Biochemist: The site on MraZ, a transcriptional regulator from Chloroflexota, mixes acidic, basic and aromatic side chains across strands and neighbouring helices. How does a small helical binder repay the cost of stripping water from such a surface?

The target sequence: MGRNVVGCGPSGTFREDTPMFLGEYEYSLDQKGRVAIPAKFRGGFKAGLVLARGFEKCIRVFPLNEWTKTAEKLIALPITETGSRRLNRSLFSSAFSLELDGQGRVLLPQPLRDYAEIREAVVIAGLYSVLEIWSREHWDTEKDLMAGSMEQIPVGTI

The starting binder: SSEELKKEIDEALEALKEIAKKFGPGEAEIKFRSLKDIKENYDPDSKEFKEQYNSIRNLVRKFLEKNGYTDVIPEDQ

Predicted structure:
């Protein structure tokens, strides 16, 4: 079903805001391996989302527009370099294109759960333009490292 | 009922605050913020409220029980 009204709302102005993903939230997987996305973040995923390996043991969650930006950067890397080809394979071939269900849940595919070592409790962390999904245990370790890094940020950087 | 769930959540939020005061924010704080988000962003009469609460309810219940709060969230049937 297409949209009934395209272009303008009642006020005559367009708002095409990308949601800002901020904060951290803890939820559990259900029996099917799905996790609820916080309600305030769901608007960013109405058209679908991409799950991919994070650089740490976590899962990155991309709105489609952010995935496109990432994909464009990856395909611009020099294909003649082995490192570039391996990075592309690691990210593209292990990525999953999915949609939220009617209750705002997303399936975490088993290969990504295995990579991130996720069993039951997960933390969803907002990173402004993307989300990350971590095991609670790995997130606790990362929070300790973040606390040390914050103390070393020079005055005026933020 | 939605009133019973709201009371249950309010009691859980208070217990989580007490744990954070006594033992530091740590795990209690993230559970507090996650549960508070559900309370603030869902209509308590909606099925979405119940579904979202059910996604964290057992995590909070087990944590509260581990910390001595055994009667705040009843075990589900």
């Amino acid at each position: 079903m297409g949209r009934n009204v395209v272009g303008c709302g009642p006020s005559g102005t367009f708002r095409e805001d990308t949601p800002m993903f901020l904060g951290e939230y803890e939820y559990s997987l259900d029996q099917k391996g799905r996790v609820a996305i916080p309600a305030k973040f769901r608007g960013g995923f109405k058209a679908g989302l991409v799950l991919a390996r994070g650089f740490e043991k976590c899962i990155r969650v991309f709105p489609l527009n952010e995935w496109t930006k990432t994909a464009e950067k990856l395909i611009a890397l020099p294909i003649t370099e082995t490192g570039s080809r391996r990075l592309n394979r690691s990210l593209f071939s292990s990525a999953f294109s999915l949609e939220l269900d009617g209750q705002g849940r997303v399936l975490l595919p088993q290969p990504l759960r295995d990579y991130a070592e996720i069993r039951e409790a997960v933390v969803i962390a907002g990173l402004y333009s993307v989300l990350e999904i971590w095991s609670r245990e790995h997130w606790d370790t990362e929070k300790d490292l973040m606390a040390g890094s914050m103390e070393q940020i020079p005055v005026g950087t933020i | 009922s939605s009133e019973e769930l709201k009371k249950e959540i309010d009691e859980a939020l208070e217990a989580l605050k007490e744990i954070a005061k006594k033992f530091g924010p740590g795990e209690a704080e993230i559970k507090f913020r996650s549960l508070k988000d559900i309370k603030e962003n869902y209509d308590p009469d909606s099925k979405e409220f119940k579904e979202q609460y059910n996604s964290i309810r057992n995590l909070v219940r087990k944590f509260l029980e581990k910390n001595g709060y055994t009667d705040v969230i009843p075990e589900d049937q």

Structural biologist: We can compare variants one by one. Every structure and effect on binding here is computed, a plausible estimate rather than a measurement.

Biochemist: Binder Lys31, on the second helix, forms a salt bridge with target Glu26 but lies near target Arg136. What does Lys31Glu do?

Structural biologist: It is expected to hurt, and no reliable binding pose emerges. Repulsion from Glu26 probably outweighs any attraction to Arg136. The starting binder remains the working design, against which each variant is judged until one improves on it.

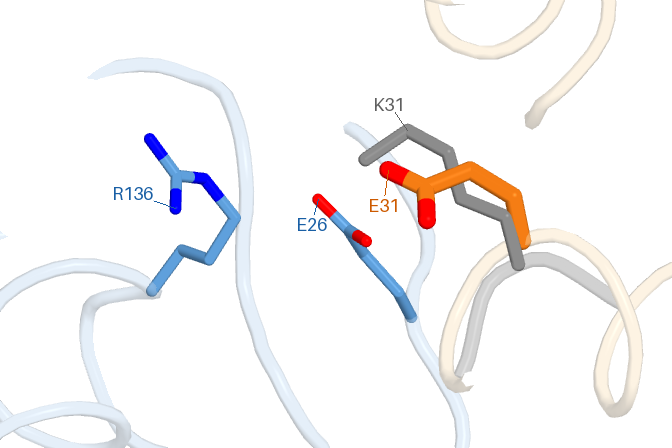
Lys31Glu overlaid on the earlier pose, with the old side chain gray, the new one orange, and target Glu26 and Arg136 blue. Only one of the repeated predictions is pictured each time, with dashes for its possible hydrogen bonds; the text goes by what most predictions agree on, which may be fewer bonds.

Biochemist: And Ser34Arg+Asn41Glu? Binder Ser34 hydrogen-bonds to the backbone of target Glu26, while binder Asn41 grazes target Lys40.

Structural biologist: A predicted loss, with the placement uncertain. Arginine may be too bulky so near the strand, though either edit could be responsible.

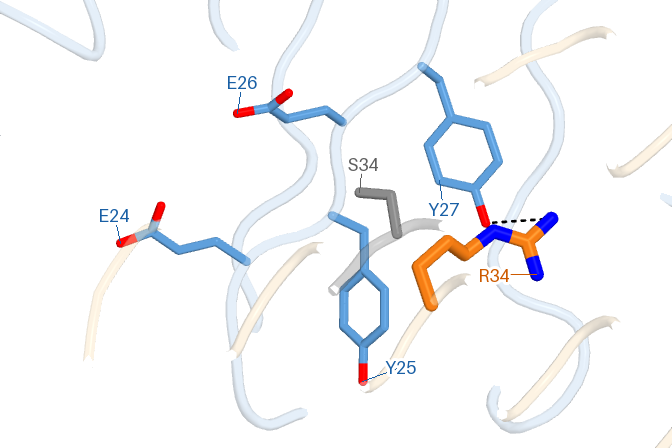
Ser34Arg beside target Glu24, Tyr25, Glu26 and Tyr27.

Biochemist: Binder Ile56, on the third helix, only brushes target Glu26 and Tyr27. How does Ile56Val fare?

Structural biologist: It is inferior by the score and has no dependable pose. Removing a carbon may weaken an already marginal contact.

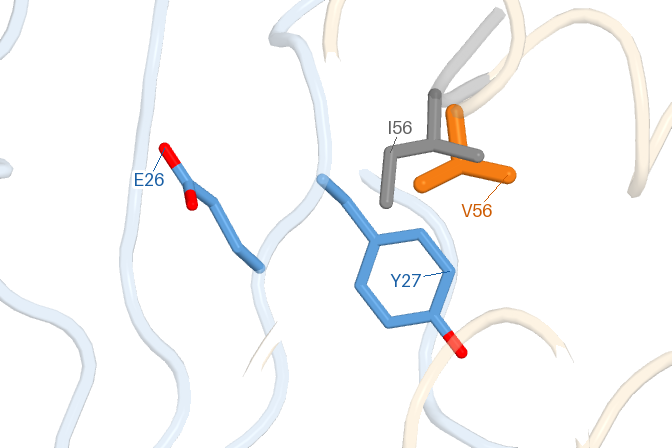
Ile56Val near target Glu26 and Tyr27.

Biochemist: What about Ile30Ser+Ile56Leu? Besides that light contact at 56, it alters binder Ile30, which rests against target Glu24, Tyr25, Glu26 and Val123.

Structural biologist: That is a large predicted gain, and both edits enter the working design. Ser30 gives up Val123 but hydrogen-bonds to target Glu26 and Arg136, and adds a backbone-to-backbone bond with Glu26. Leu56 settles against target Tyr27. Elsewhere, the backbone of binder Gly26 bonds to target Lys143, while binder Glu27 and Arg33 lose their salt bridges. A small hydroxyl side chain plausibly lets the helix approach this polar strand, but leucine may share the credit.

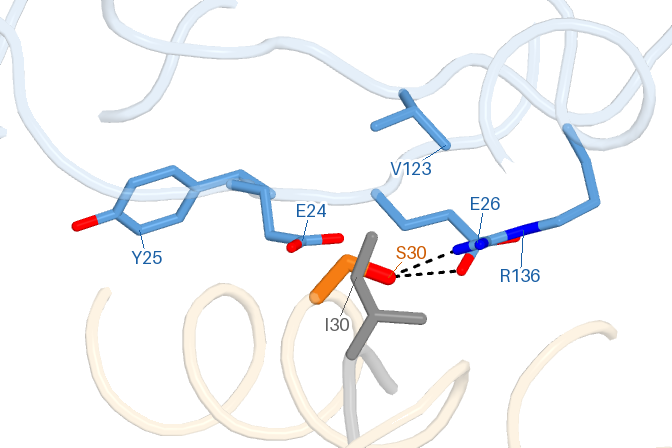
Ile30Ser among target Glu24, Tyr25, Glu26, Val123 and Arg136.

Biochemist: Binder Gln52 hydrogen-bonds to target Arg42 and the Gln103 backbone, and binder Ser55 makes backbone hydrogen bonds with target Ser28. What comes of Gln52Asp+Ser55Asp?

Structural biologist: The pair is expected to help and is carried forward. Asp52 forms salt bridges with target Arg42 and Arg105 and a hydrogen bond with Gln103. Asp55 retains the Ser28 bonds and also pairs with Arg105. The carboxylates seem to complement this basic patch, although their contributions aren't separated.

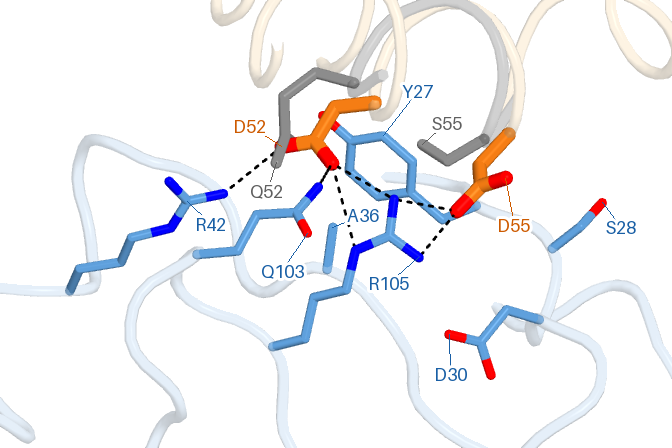
Gln52Asp+Ser55Asp with target Ser28, Arg42, Gln103 and Arg105.

Biochemist: Binder Glu27 lies against target Arg136, near the target's similarly acidic Asp140, and binder Asn41 skims target Ala39 and Lys40. How about Glu27Gln+Asn41Phe?

Structural biologist: It is far inferior by the score, with no trustworthy pose. Losing the charge beside Arg136 could matter, as could forcing a ring into the interface's rim.

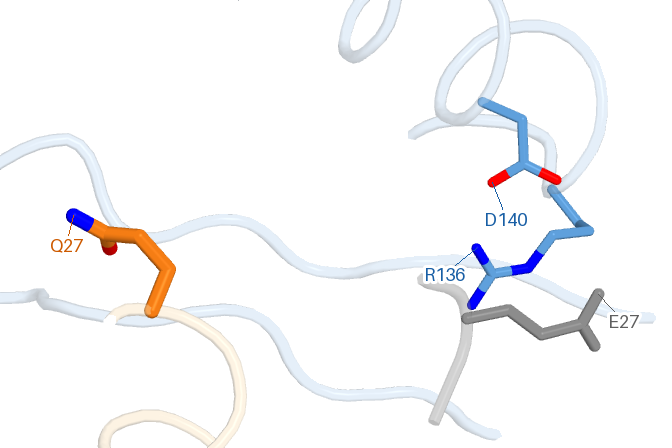
Glu27Gln overlaid on the earlier pose near target Arg136 and Asp140.

Biochemist: Glu27Asp+Arg33Tyr shortens that same acid and replaces binder Arg33, which lies along target Gly23, Glu24 and Tyr25. What happens?

Structural biologist: It is expected to hurt badly, and the binder can't be placed with confidence. A rigid, neutral ring may substitute poorly for a flexible cation beside Glu24, or the shorter acid may be at fault.

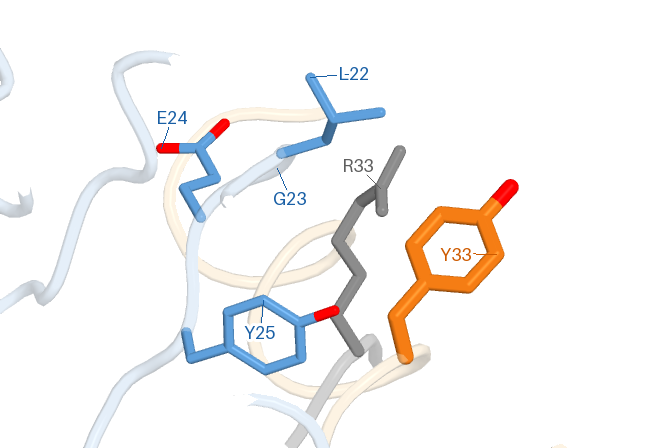
Arg33Tyr on the earlier pose, beside target Gly23, Glu24 and Tyr25.

Biochemist: And Asp55Glu+Leu59Asn? Binder Asp55 holds target Ser28 and Arg105, while binder Leu59 covers target Glu26, Tyr27, Ser28 and Ala121.

Structural biologist: A large predicted loss, without a reliable model of the complex. The longer acid may disturb the polar geometry, and asparagine would offer less hydrophobic packing than leucine.

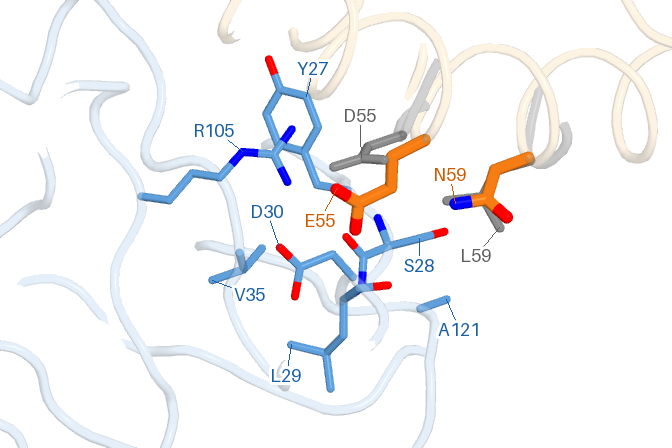
Asp55Glu+Leu59Asn on the earlier pose, with target Tyr27, Ser28, Arg105 and Ala121.

Biochemist: Binder Ser34 bonds to the target's Glu26 backbone and touches its Tyr27, and binder Glu51 hydrogen-bonds to target Gln103. How does Ser34Ala+Glu51His fare?

Structural biologist: It is expected to hurt greatly, leaving no credible pose. Alanine lacks the hydroxyl that probably anchors the helix to the strand, though histidine could also disrupt the Gln103 bond.

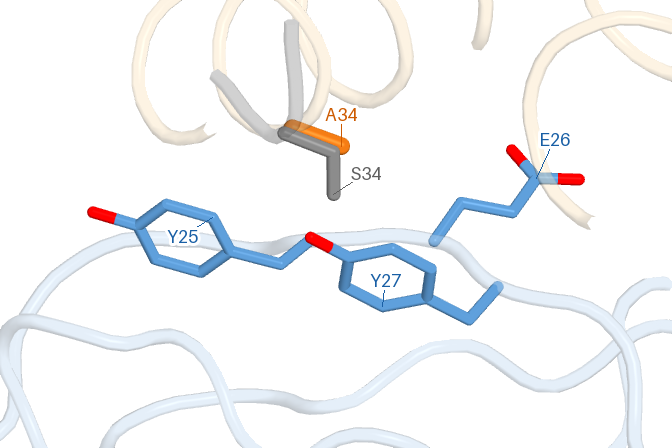
Ser34Ala on the earlier pose, facing target Tyr25, Glu26 and Tyr27.

Biochemist: What of Asp55Glu alone, where the binder's aspartate has backbone bonds to target Ser28 and a salt bridge with target Arg105?

Structural biologist: It is far inferior by the score, its pose unresolved. Charge is unchanged, so length is the likely problem: an extra methylene may prevent the salt bridge and backbone bonds from forming together. Since this edit suffices for a large predicted loss, the effect of Leu59Asn in the earlier pair stays unknown.

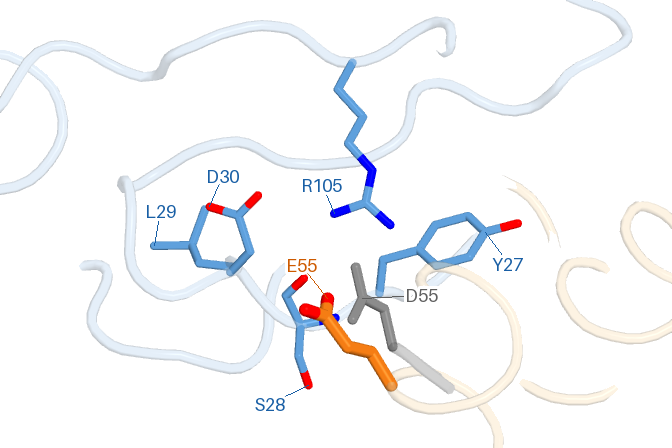
Asp55Glu on the earlier pose, near target Ser28 and Arg105.

Biochemist: Binder Ile38, on the second helix, leans on target Tyr27. What does Ile38Met bring?

Structural biologist: The predicted loss is large. Met38 scarcely reaches Tyr27, binder Leu59 loses its packing against that ring, and binder Asp55 loses its backbone-to-backbone bond with target Ser28. Branched isoleucine may brace this region in a way flexible methionine cannot.

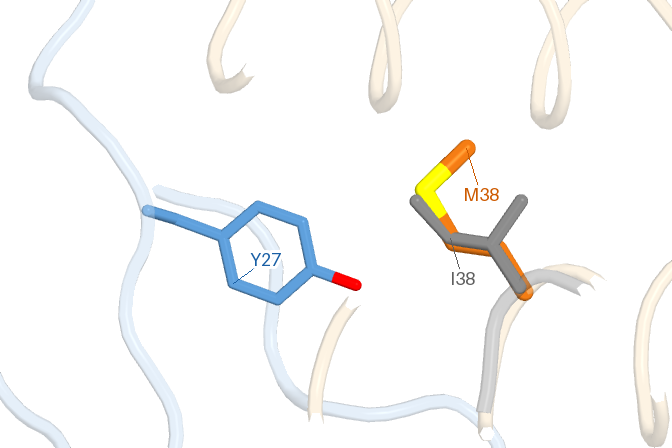
Ile38Met next to target Tyr27.

Biochemist: How about Glu27Gly+Ser34Gly? Binder Glu27 rests on target Arg136, and binder Ser34 engages target Glu26 and Tyr27.

Structural biologist: It is far inferior by the score, with no settled pose. Glycines may both remove side-chain contacts and loosen the helix, and the two edits can't be weighed separately.

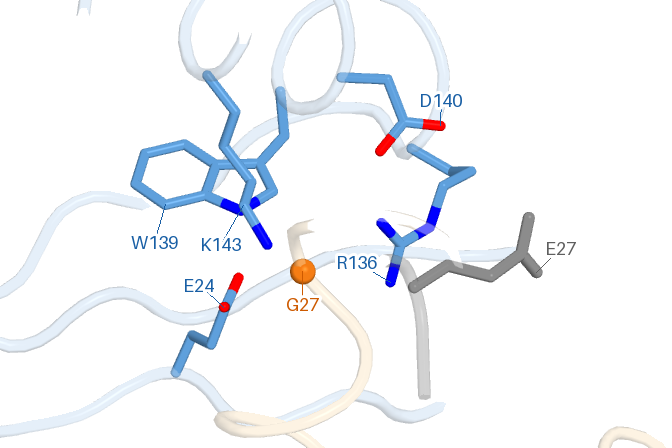
Glu27Gly on the earlier pose, near target Arg136, Asp140 and Lys143.

Biochemist: In a binder loop, Tyr42 contacts target Ala39 and hydrogen-bonds to target Arg42. What does Tyr42His do?

Structural biologist: It is superior by the score and joins the working design. His42 only grazes those two residues. Binder Asp37 gains contact with target Lys40, while binder Glu48 leaves target Gln103. These contacts don't readily explain the gain.

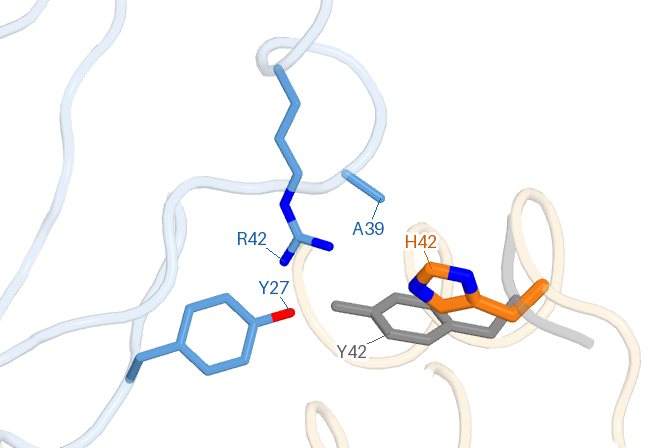
Tyr42His with target Tyr27, Ala39 and Arg42.

Biochemist: What about Glu29Lys+Ser30Gly? Binder Glu29 touches target Glu24, and binder Ser30 bonds to target Glu26 and Arg136.

Structural biologist: A large predicted loss, with the placement unclear. Lysine looks suited to Glu24, so I suspect the missing hydroxyl, but neither edit is isolated.

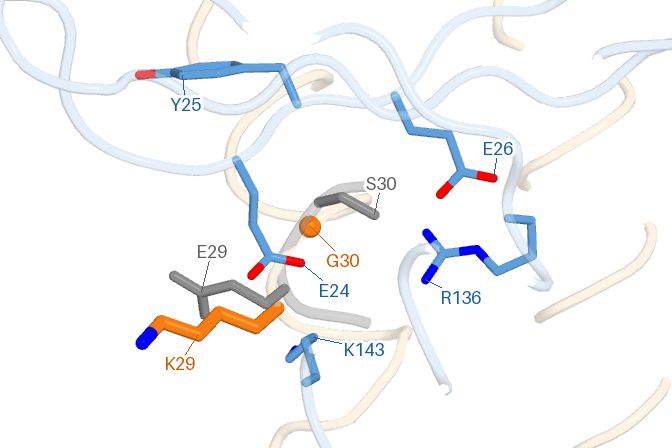
Glu29Lys+Ser30Gly on the earlier pose, with target Glu24, Glu26 and Arg136.

Biochemist: And Glu27Arg+Arg33Lys? Binder Glu27 still neighbours target Arg136 and Asp140, and binder Arg33 spans target Gly23 to Tyr25.

Structural biologist: It is expected to hurt. Arg27 gains a salt bridge with Asp140 but puts positive charge beside Arg136, and Lys33 retains only Tyr25. Repulsion and lost packing may outweigh the new bridge.

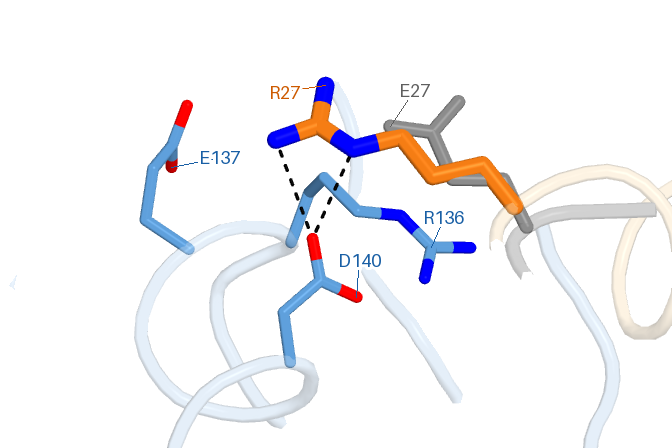
Glu27Arg beside target Arg136, Glu137 and Asp140.

Biochemist: How about Glu27Arg+Asp37Glu? Along with that acid beside target Arg136, it changes binder Asp37, which nestles against target Tyr25, Pro38, Ala39 and Lys40, bonding to the backbone of the latter two.

Structural biologist: That variant is far inferior by the score and lacks a convincing pose. Glutamate may overshoot those backbone groups, though Arg27 could contribute.

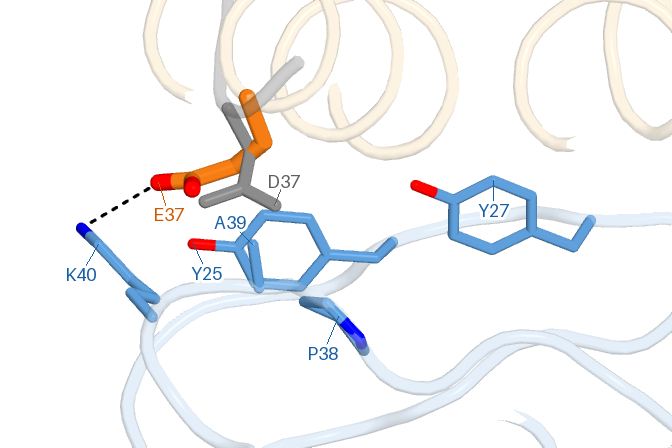
Asp37Glu on the earlier pose, among target Tyr25, Pro38, Ala39 and Lys40.

Biochemist: Which design comes out best?

Structural biologist: The one carrying Ile30Ser+Tyr42His+Gln52Asp+Ser55Asp+Ile56Leu, a large predicted gain over the start.

Its sequence: SSEELKKEIDEALEALKEIAKKFGPGEAESKFRSLKDIKENHDPDSKEFKEDYNDLRNLVRKFLEKNGYTDVIPEDQ

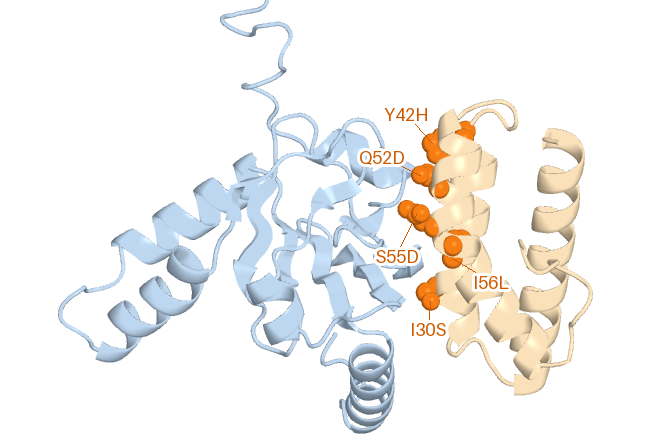
The final complex, with the target pale blue, the binder pale orange and side chains that differ from the start as orange spheres.

Biochemist: So what does this target want?

Structural biologist: The predictions favor small hydrogen-bonding side chains at binder positions 30 and 34, against the strand around target Glu26, with binder Lys31 supplying a countercharge. They favor short acids on the binder: Asp52 and Asp55 at the target's arginine patch, and Asp37 at the backbone of target Ala39 and Lys40. Binder Ile38, Leu56 and Leu59 provide branched hydrophobic packing around target Tyr27, and histidine is preferred to tyrosine at binder position 42 for unclear reasons. Single edits argue against glutamate at binder positions 31 and 55, methionine at 38 and valine at 56. Paired edits warn, less conclusively, against losing either serine hydroxyl, lengthening binder Asp37, or replacing binder Glu27 or Arg33.